Side-chain edits in a minibinder against an FMN-binding regulator

A tyrosine projects from a helix of the target, an FMN-binding negative transcriptional regulator from Pseudomonadota, beside a hydrophobic patch bordered by charged residues. Every structure and binding outcome described here is computed, not measured.

Target sequence: MYIPKDFSQTDFKAVKDFIAGSPLANIMALTGDSVEICPAPLLWQVDEQNPLGYLMGHVAKVNPIVKIDAKNWKVVFTSQGHYISPNWYPTKAMTHKEVPTWNYQSVIFSVTPQLITNTSQIQQIVATMTDFFEHQLKQTNPSHEPWSLSDAPSDYINTMCRAIVGVKLTIDNFEAKFKLSQNKTLDNQQGVIDGLTQLQSATADNMATLINNLFKE

Starting 67-residue binder: SEEEIFRQTQEFFEFFLQDQFDFPEDKFFNGDDDDDDDDDEKELYKIFKELYEMMKKRKDKGDDFFN

In silico complex, binder last:
Amino acid sequence: MYIPKDFSQTDFKAVKDFIAGSPLANIMALTGDSVEICPAPLLWQVDEQNPLGYLMGHVAKVNPIVKIDAKNWKVVFTSQGHYISPNWYPTKAMTHKEVPTWNYQSVIFSVTPQLITNTSQIQQIVATMTDFFEHQLKQTNPSHEPWSLSDAPSDYINTMCRAIVGVKLTIDNFEAKFKLSQNKTLDNQQGVIDGLTQLQSATADNMATLINNLFKE
Amino acid sequence: SEEEIFRQTQEFFEFFLQDQFDFPEDKFFNGDDDDDDDDDEKELYKIFKELYEMMKKRKDKGDDFFN
Repeated sequence: MYIPKDFSQTDFKAVKDFIAGSPLANIMALTGDSVEICPAPLLWQVDEQNPLGYLMGHVAKVNPIVKIDAKNWKVVFTSQGHYISPNWYPTKAMTHKEVPTWNYQSVIFSVTPQLITNTSQIQQIVATMTDFFEHQLKQTNPSHEPWSLSDAPSDYINTMCRAIVGVKLTIDNFEAKFKLSQNKTLDNQQGVIDGLTQLQSATADNMATLINNLFKE
Repeated sequence: SEEEIFRQTQEFFEFFLQDQFDFPEDKFFNGDDDDDDDDDEKELYKIFKELYEMMKKRKDKGDDFFN
């Protein structure tokens, strides 16, 4: 990935927070002359034996990626991002040098895959992921009552664990790019925030918040 | 009804797969074995049928998870 120095993100917490808020990834594995791409939710987990930890998820047993024998996979997390109009920059009228761009966040992991077929371990993966997402909903809406895998009969769960494979993707390294107008002046950053906020859209509001948070560190 | 149990089986199956699972109702209830299906699809159909029978058995006893 091309990462200009201003957009390089190396803070572990910042990258982990992005992954936790945008857990839908693309898993990518080479298949001779092609690449297999598997969209799946993944969670970043702590590992005592690996300082970077691992990405955890599960896929259907029939997913083509389960059959890939390649030892090195890639995992890509990319935000929706937002288009940035140069007309939002206060300096546009004075300099005529401002041009359009896209703001976005992207993280690429290089990973070593391990498939998990043990039923007890698969059940724990499903439970951990379900609990994580249900608790995220409760943080946003305190009246939400979290659903739990323990609400389902154990014989249903044991039967279903035969239909899926757990995925443990040990992180070898990663590259992170956070492009959030941080290379612009404070006045131009405020102009972008105002332009995004005027759109009255959830995606634009999220981008405005990300830019605004650069100055609250 | 058997059709309601089929739909509930499909919903629970799709929760675990995190995806839609296309098992045609006509194929399921008629008991057709399509020789063109690959071995992995046949295994999923088998697991789906097992889950259906578990749900049907619980519903016959009044112990329905989806109520």

That tyrosine, Tyr156, and nearby Met160 of the target meet the binder's first and third helices. The first helix supplies a cluster of phenylalanines, the third adds nonpolar contacts and salt bridges, and the C-terminal tail also lies against the tyrosine. Each candidate is made by editing the baseline, the best binder so far.

1. Phe16 to Pro, Leu17 to Arg and Leu44 to His lower the predicted affinity. In the baseline, Phe16 sits among target Val126, Leu149, Ile157, Met160 and Ile164, while Leu17 touches target Ala60 and Leu44 meets target Val62 and Ala163. The candidate cannot be placed reliably, perhaps because proline distorts the helix and polar groups suit these surfaces poorly.

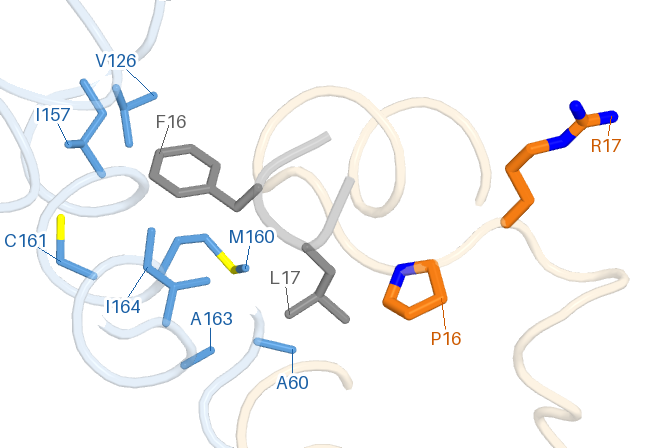
Phe16 to Pro and Leu17 to Arg, overlaid on the baseline pose near target Ala60, Met160 and Ile164, with old side chains gray, new ones orange and target residues blue. Throughout, dashed lines are the polar contacts of just the one model drawn; the text follows the consensus of the predictions, so the two can differ.

2. With Glu43 to Gln, Leu44 to Arg and Glu50 to Asp, the candidate is predicted to bind worse. Its placement is uncertain. Shortening Glu50 may strain its salt bridge to target Arg162, which Glu43 only grazes, and position 44 again brings a polar group to a nonpolar surface.

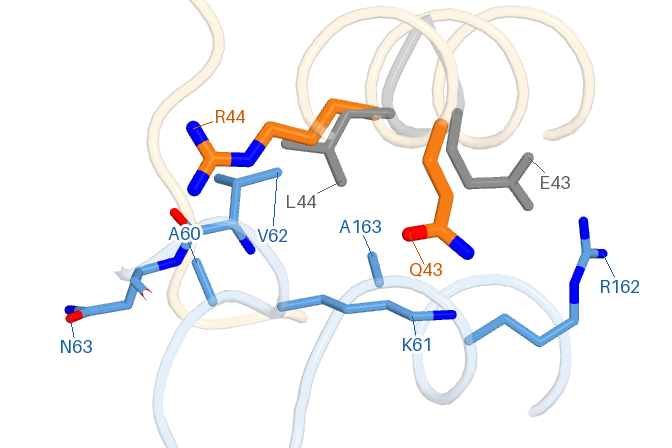
Leu44 to Arg and Glu43 to Gln, overlaid on the baseline pose near target Val62, Arg162 and Ala163.

3. Leu51 to Val, Met54 to Leu and Phe65 to Leu are predicted to stabilize the complex and are carried forward. Val51 trades target Tyr156 for Thr159 while keeping Met160, and Leu54 stays on target Asp155 and Tyr156. Position 65 exchanges broad packing for a backbone hydrogen bond to that tyrosine. Binder Phe66 now reaches target Ala152 and Tyr156, and Asn67 bonds to the backbone of target Ser150. This resettled tail may outweigh the lost salt bridge between binder Arg58 and target Asp155.

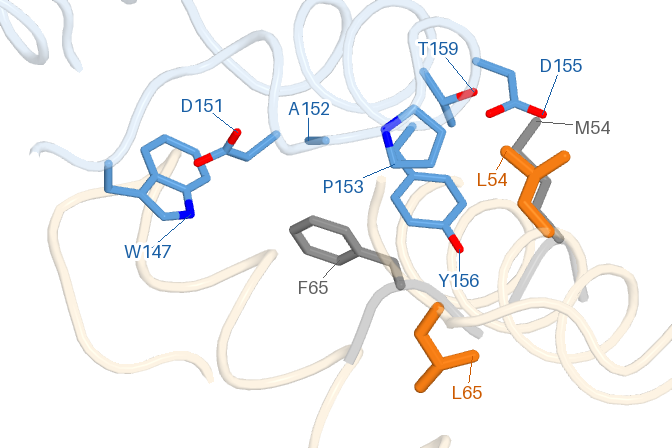
Met54 to Leu and Phe65 to Leu beside target Pro153, Asp155 and Tyr156.

4. After Glu2 to Asp, Gln8 to Ala and Phe12 to Met, predicted affinity is higher, making this the baseline. Positions 2 and 8 make no lasting target contact. Met12 keeps target Met160 but releases Ala152 and Tyr156, possibly leaving room for the tail, where Asn67 gains a hydrogen bond to the target's Ala152 backbone. Binder Phe16 swaps target Leu149 for Cys161.

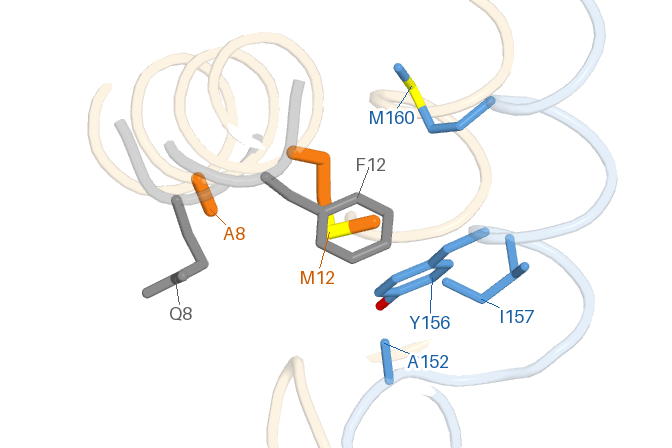
Phe12 to Met and Gln8 to Ala with target Ala152, Tyr156 and Met160.

5. Glu43 to Asp and Leu65 to Phe are predicted to be very harmful. In the baseline, Glu43 pairs with target Arg162, and the Leu65 backbone bonds to target Tyr156. No dependable pose emerges. The shorter acid may fall out of reach, or the restored ring may crowd the rearranged tail.

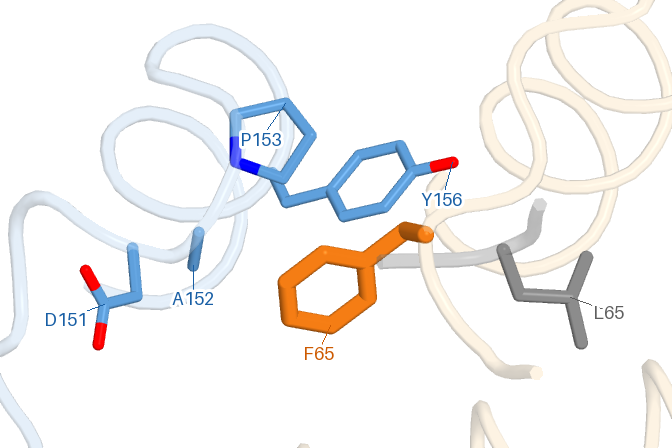
Leu65 to Phe near target Ala152, Pro153 and Tyr156.

6. The candidate carrying Phe13 to Leu, Phe15 to Tyr and Leu54 to Phe is expected to be a much weaker binder. Beforehand, Phe13 touches target Met160, Phe15 nestles against target Val126, Trp147 and Leu149, and Leu54 rests on target Asp155 and Tyr156. The new contacts are unresolved, but altered shapes or a buried hydroxyl could spoil this packing.

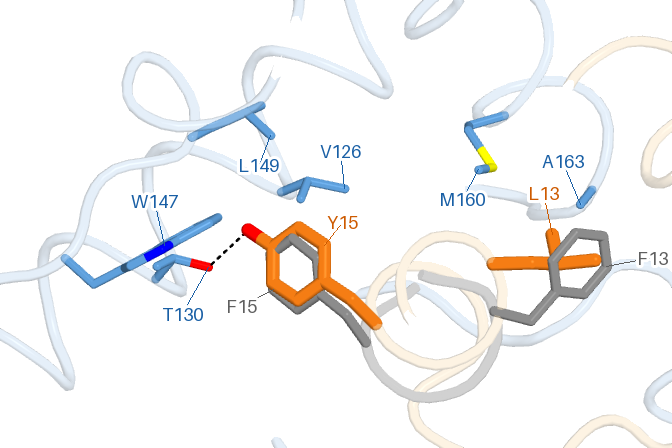
Phe15 to Tyr and Phe13 to Leu with target Val126, Trp147 and Met160.

7. Asp38 to Val and Asn67 to Gln sharply lower the predicted affinity. Asp38 has no stable target partner, whereas Asn67 hydrogen-bonds to the target backbone at Ser150, Asp151 and Ala152. An extra methylene may put those bonds out of register, although the candidate's pose is too uncertain to confirm this.

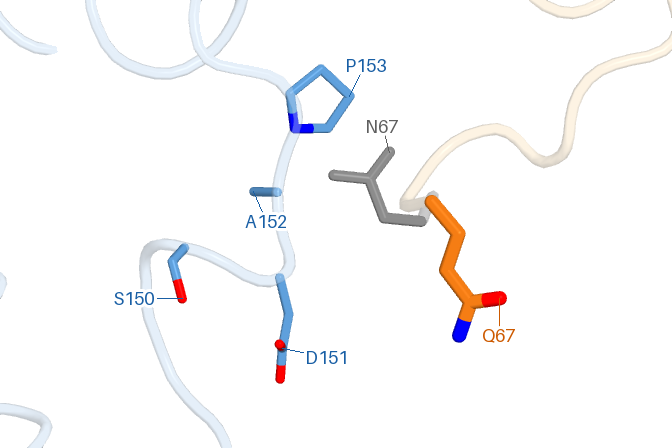
Asn67 to Gln alongside target Ser150, Asp151 and Ala152.

8. Glu41 to Arg, Leu54 to Glu and Leu65 to Met are predicted to destabilize the complex greatly. No clear binding mode remains. Glu41 only brushes target Val62, while both leucines engage target Tyr156. Leu54 also touches target Asp155, so a glutamate there could be repelled.

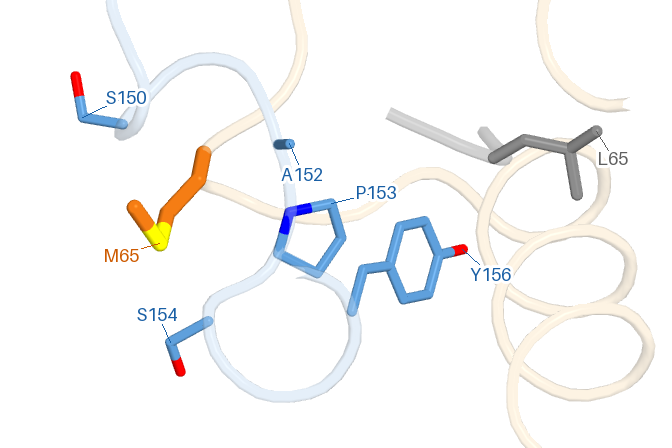
Leu65 to Met, overlaid on the baseline pose near target Pro153 and Tyr156.

9. With Gln18 to Gly and Leu54 to Glu, the design is predicted to bind far worse. It has no trustworthy pose. Glycine removes a side chain that touches target Pro41 and bonds to the backbone of target His58. Glutamate beside target Asp155 is again a suspect, though neither candidate containing it isolates its effect.

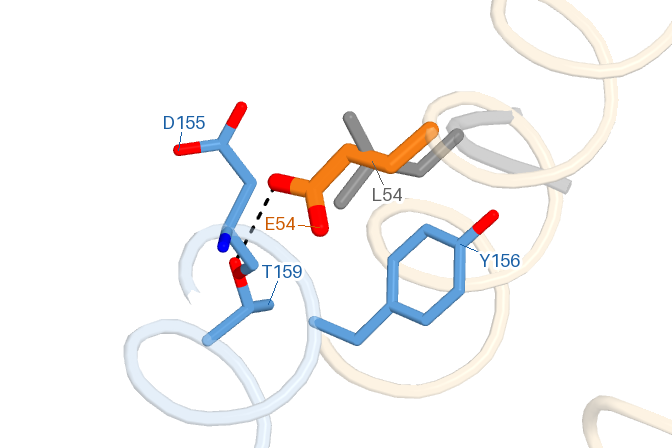
Leu54 to Glu beside target Asp155, Tyr156 and Thr159.

10. Phe13 to Asn and Ile47 to Gln leave predicted affinity far lower. Phe13 covers target Met160 in the baseline, and Ile47 lies against target Thr159, Arg162 and Ala163. Amides are costly to bury without hydrogen-bond partners, which may explain why no convincing complex is modelled.

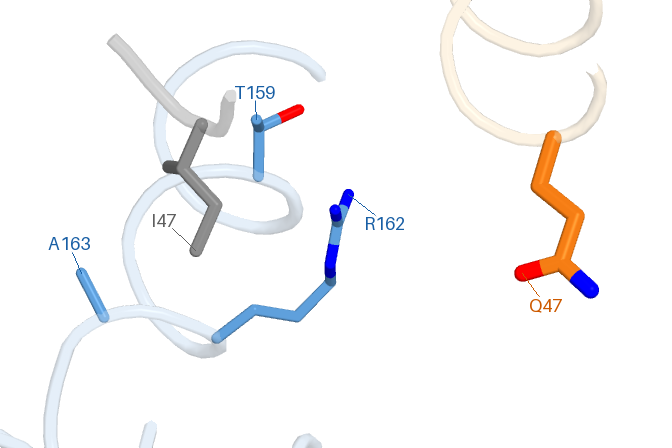
Ile47 to Gln, overlaid on the baseline pose near target Thr159, Arg162 and Ala163.

11. Together, Phe15 to Asp, Asp40 to Glu and Glu50 to Pro are predicted to be severely harmful. The pose becomes uncertain, and each edit offers a possible cause. Asp15 brings charge to the hydrophobic patch at target Trp147, Glu40 lengthens the acid paired with target Lys67, and Pro50 removes a partner of target Arg162 and may kink the helix.

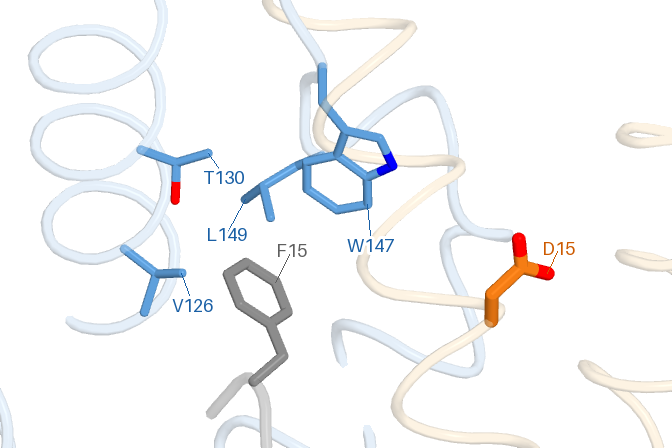
Phe15 to Asp, overlaid on the baseline pose near target Val126, Trp147 and Leu149.

12. Phe16 to Val, Met55 to Tyr and Phe66 to Ile yield what is expected to be a far weaker binder. Its contacts cannot be assigned. Valine probably underfills the space Phe16 occupies among target Val126, Ile157, Met160, Cys161 and Ile164, while the other edits reshape side chains resting on target Tyr156.

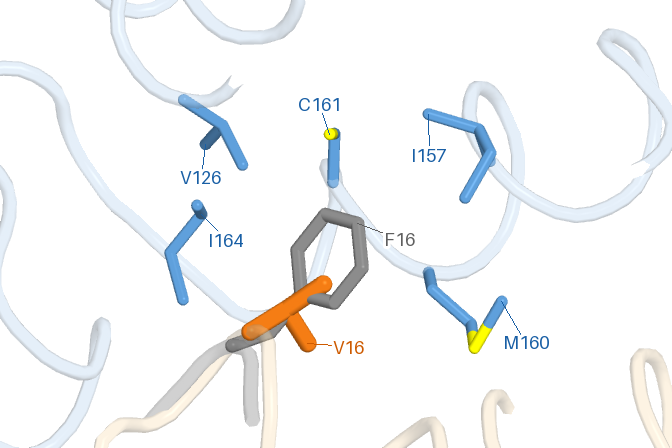
Phe16 to Val among target Val126, Ile157, Met160 and Ile164.

13. Glu11 to Ser and Phe29 to Leu are predicted to be helpful, and both join the baseline. Neither position holds a persistent target contact before or after. Binder Leu17 newly reaches target Ile164, but the contacts offer no direct explanation for the gain.

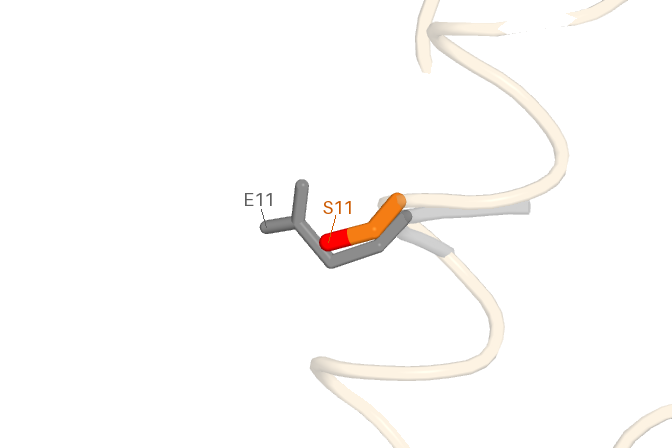
Glu11 to Ser, with no target residue near enough to show.

14. Ile47 to Leu and Arg58 to Ile are predicted to destabilize the complex severely. Ile47 fits against target Thr159, Arg162 and Ala163, and Arg58 leans on target Pro153, but their replacements cannot be located with confidence. Branching at position 47 or the long, charged side chain at 58 may matter.

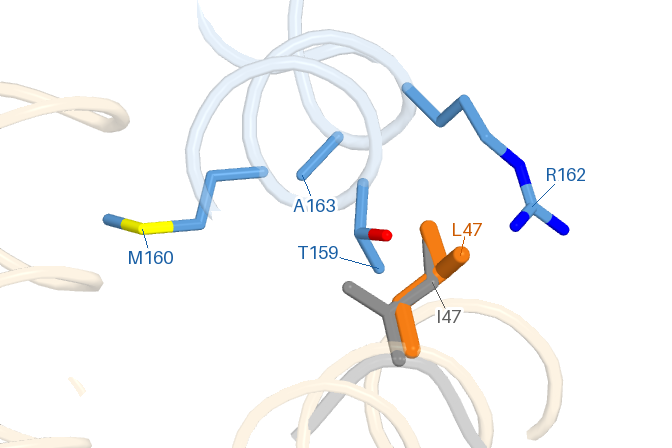
Ile47 to Leu with target Thr159, Arg162 and Ala163.

15. With Gln18 to Gly and Lys59 to Ser, the candidate is predicted to bind better and becomes the baseline. Gln18, by now touching only target Pro41, gives up that contact, and position 59 has no regular partner either way. Binder Leu17 gains target Ala163 and Arg58 gains target Tyr156, while Phe16 loses target Cys161. Glycine may let the end of the first helix settle. Its acceptance here points toward Leu54 to Glu as the liability in candidate 9, although the baselines differ.

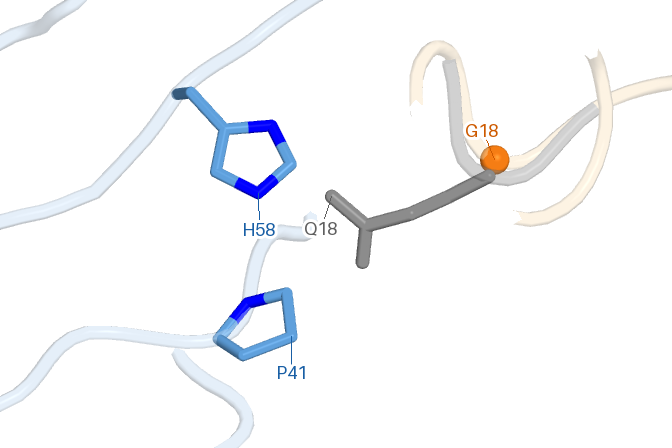
Gln18 to Gly near target Pro41 and His58.

16. Thr9 to Ala and Val51 to Leu give a lower predicted affinity. Position 9 makes no sustained target contact. Leu51 keeps target Met160 but shifts from Thr159 back to Tyr156, and binder Leu17 loses target Ala163. As in candidate 3, the smaller valine seems to fit better, though it is never edited alone.

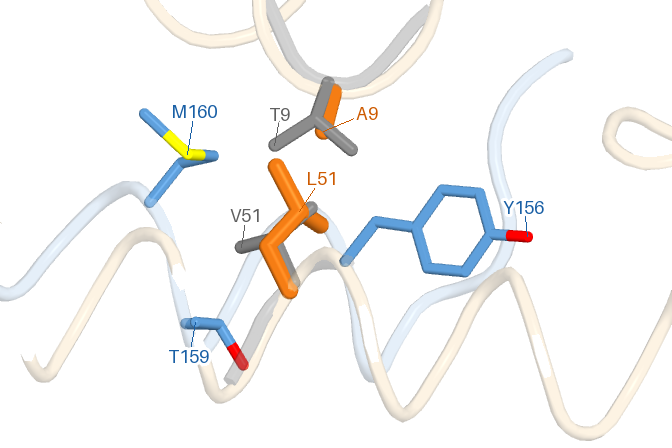
Val51 to Leu and Thr9 to Ala with target Tyr156, Thr159 and Met160.

17. A design with Phe15 to Tyr, Phe16 to Tyr and Phe66 to Met is predicted to bind much worse. No reliable pose is found. The tyrosines would bring hydroxyls into the nonpolar surroundings of target Val126, and methionine removes the ring lying on target Ala152 and Tyr156; either change could contribute.

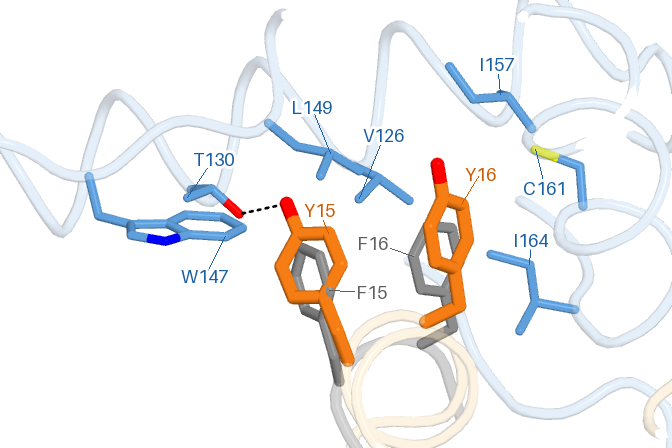
Phe16 to Tyr and Phe15 to Tyr near target Val126, Trp147 and Ile164.

Candidate 15 is the best overall, with a confidently modelled interface and far higher predicted affinity than the start. It also retains the edits of candidates 3, 4 and 13.

Final sequence: SDEEIFRATQSMFEFFLGDQFDFPEDKFLNGDDDDDDDDDEKELYKIFKEVYELMKKRSDKGDDLFN

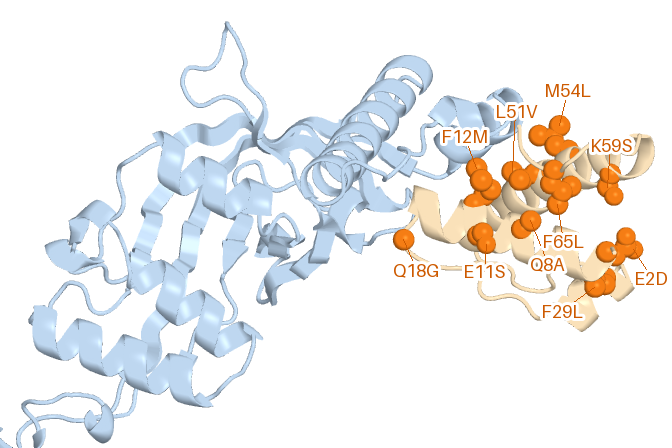
The final complex, with the target pale blue, the binder pale orange and side chains that differ from the start as orange spheres.

Because edits come in groups, preferences at single positions are inferences. On the binder's first helix, the predictions favor phenylalanines at 15 and 16 for the hydrophobic surface around target Val126, Met12 and Phe13 over target Met160, and Leu17 against target Ala60, Ala163 and Ile164. On the third helix, they favor aliphatic side chains of particular shapes: Leu44 on target Val62, Ile47 and Val51 around target Thr159, and Leu54 and Met55 on target Tyr156. Binder Asp40, Glu43 and Glu50 complement target Lys67, Lys61 and Arg162, respectively. In the tail, Leu65 and Phe66 engage target Tyr156, while the short amide of Asn67 bonds to the target backbone.

The predictions disfavor polar or charged groups on the hydrophobic face, an acid beside target Asp155, proline within the contacting helices, and loss of the rings at binder positions 13, 15, 16 and 66. Even conservative edits at established contacts can accompany large predicted losses, whereas several gains involve positions with little direct contact with the target.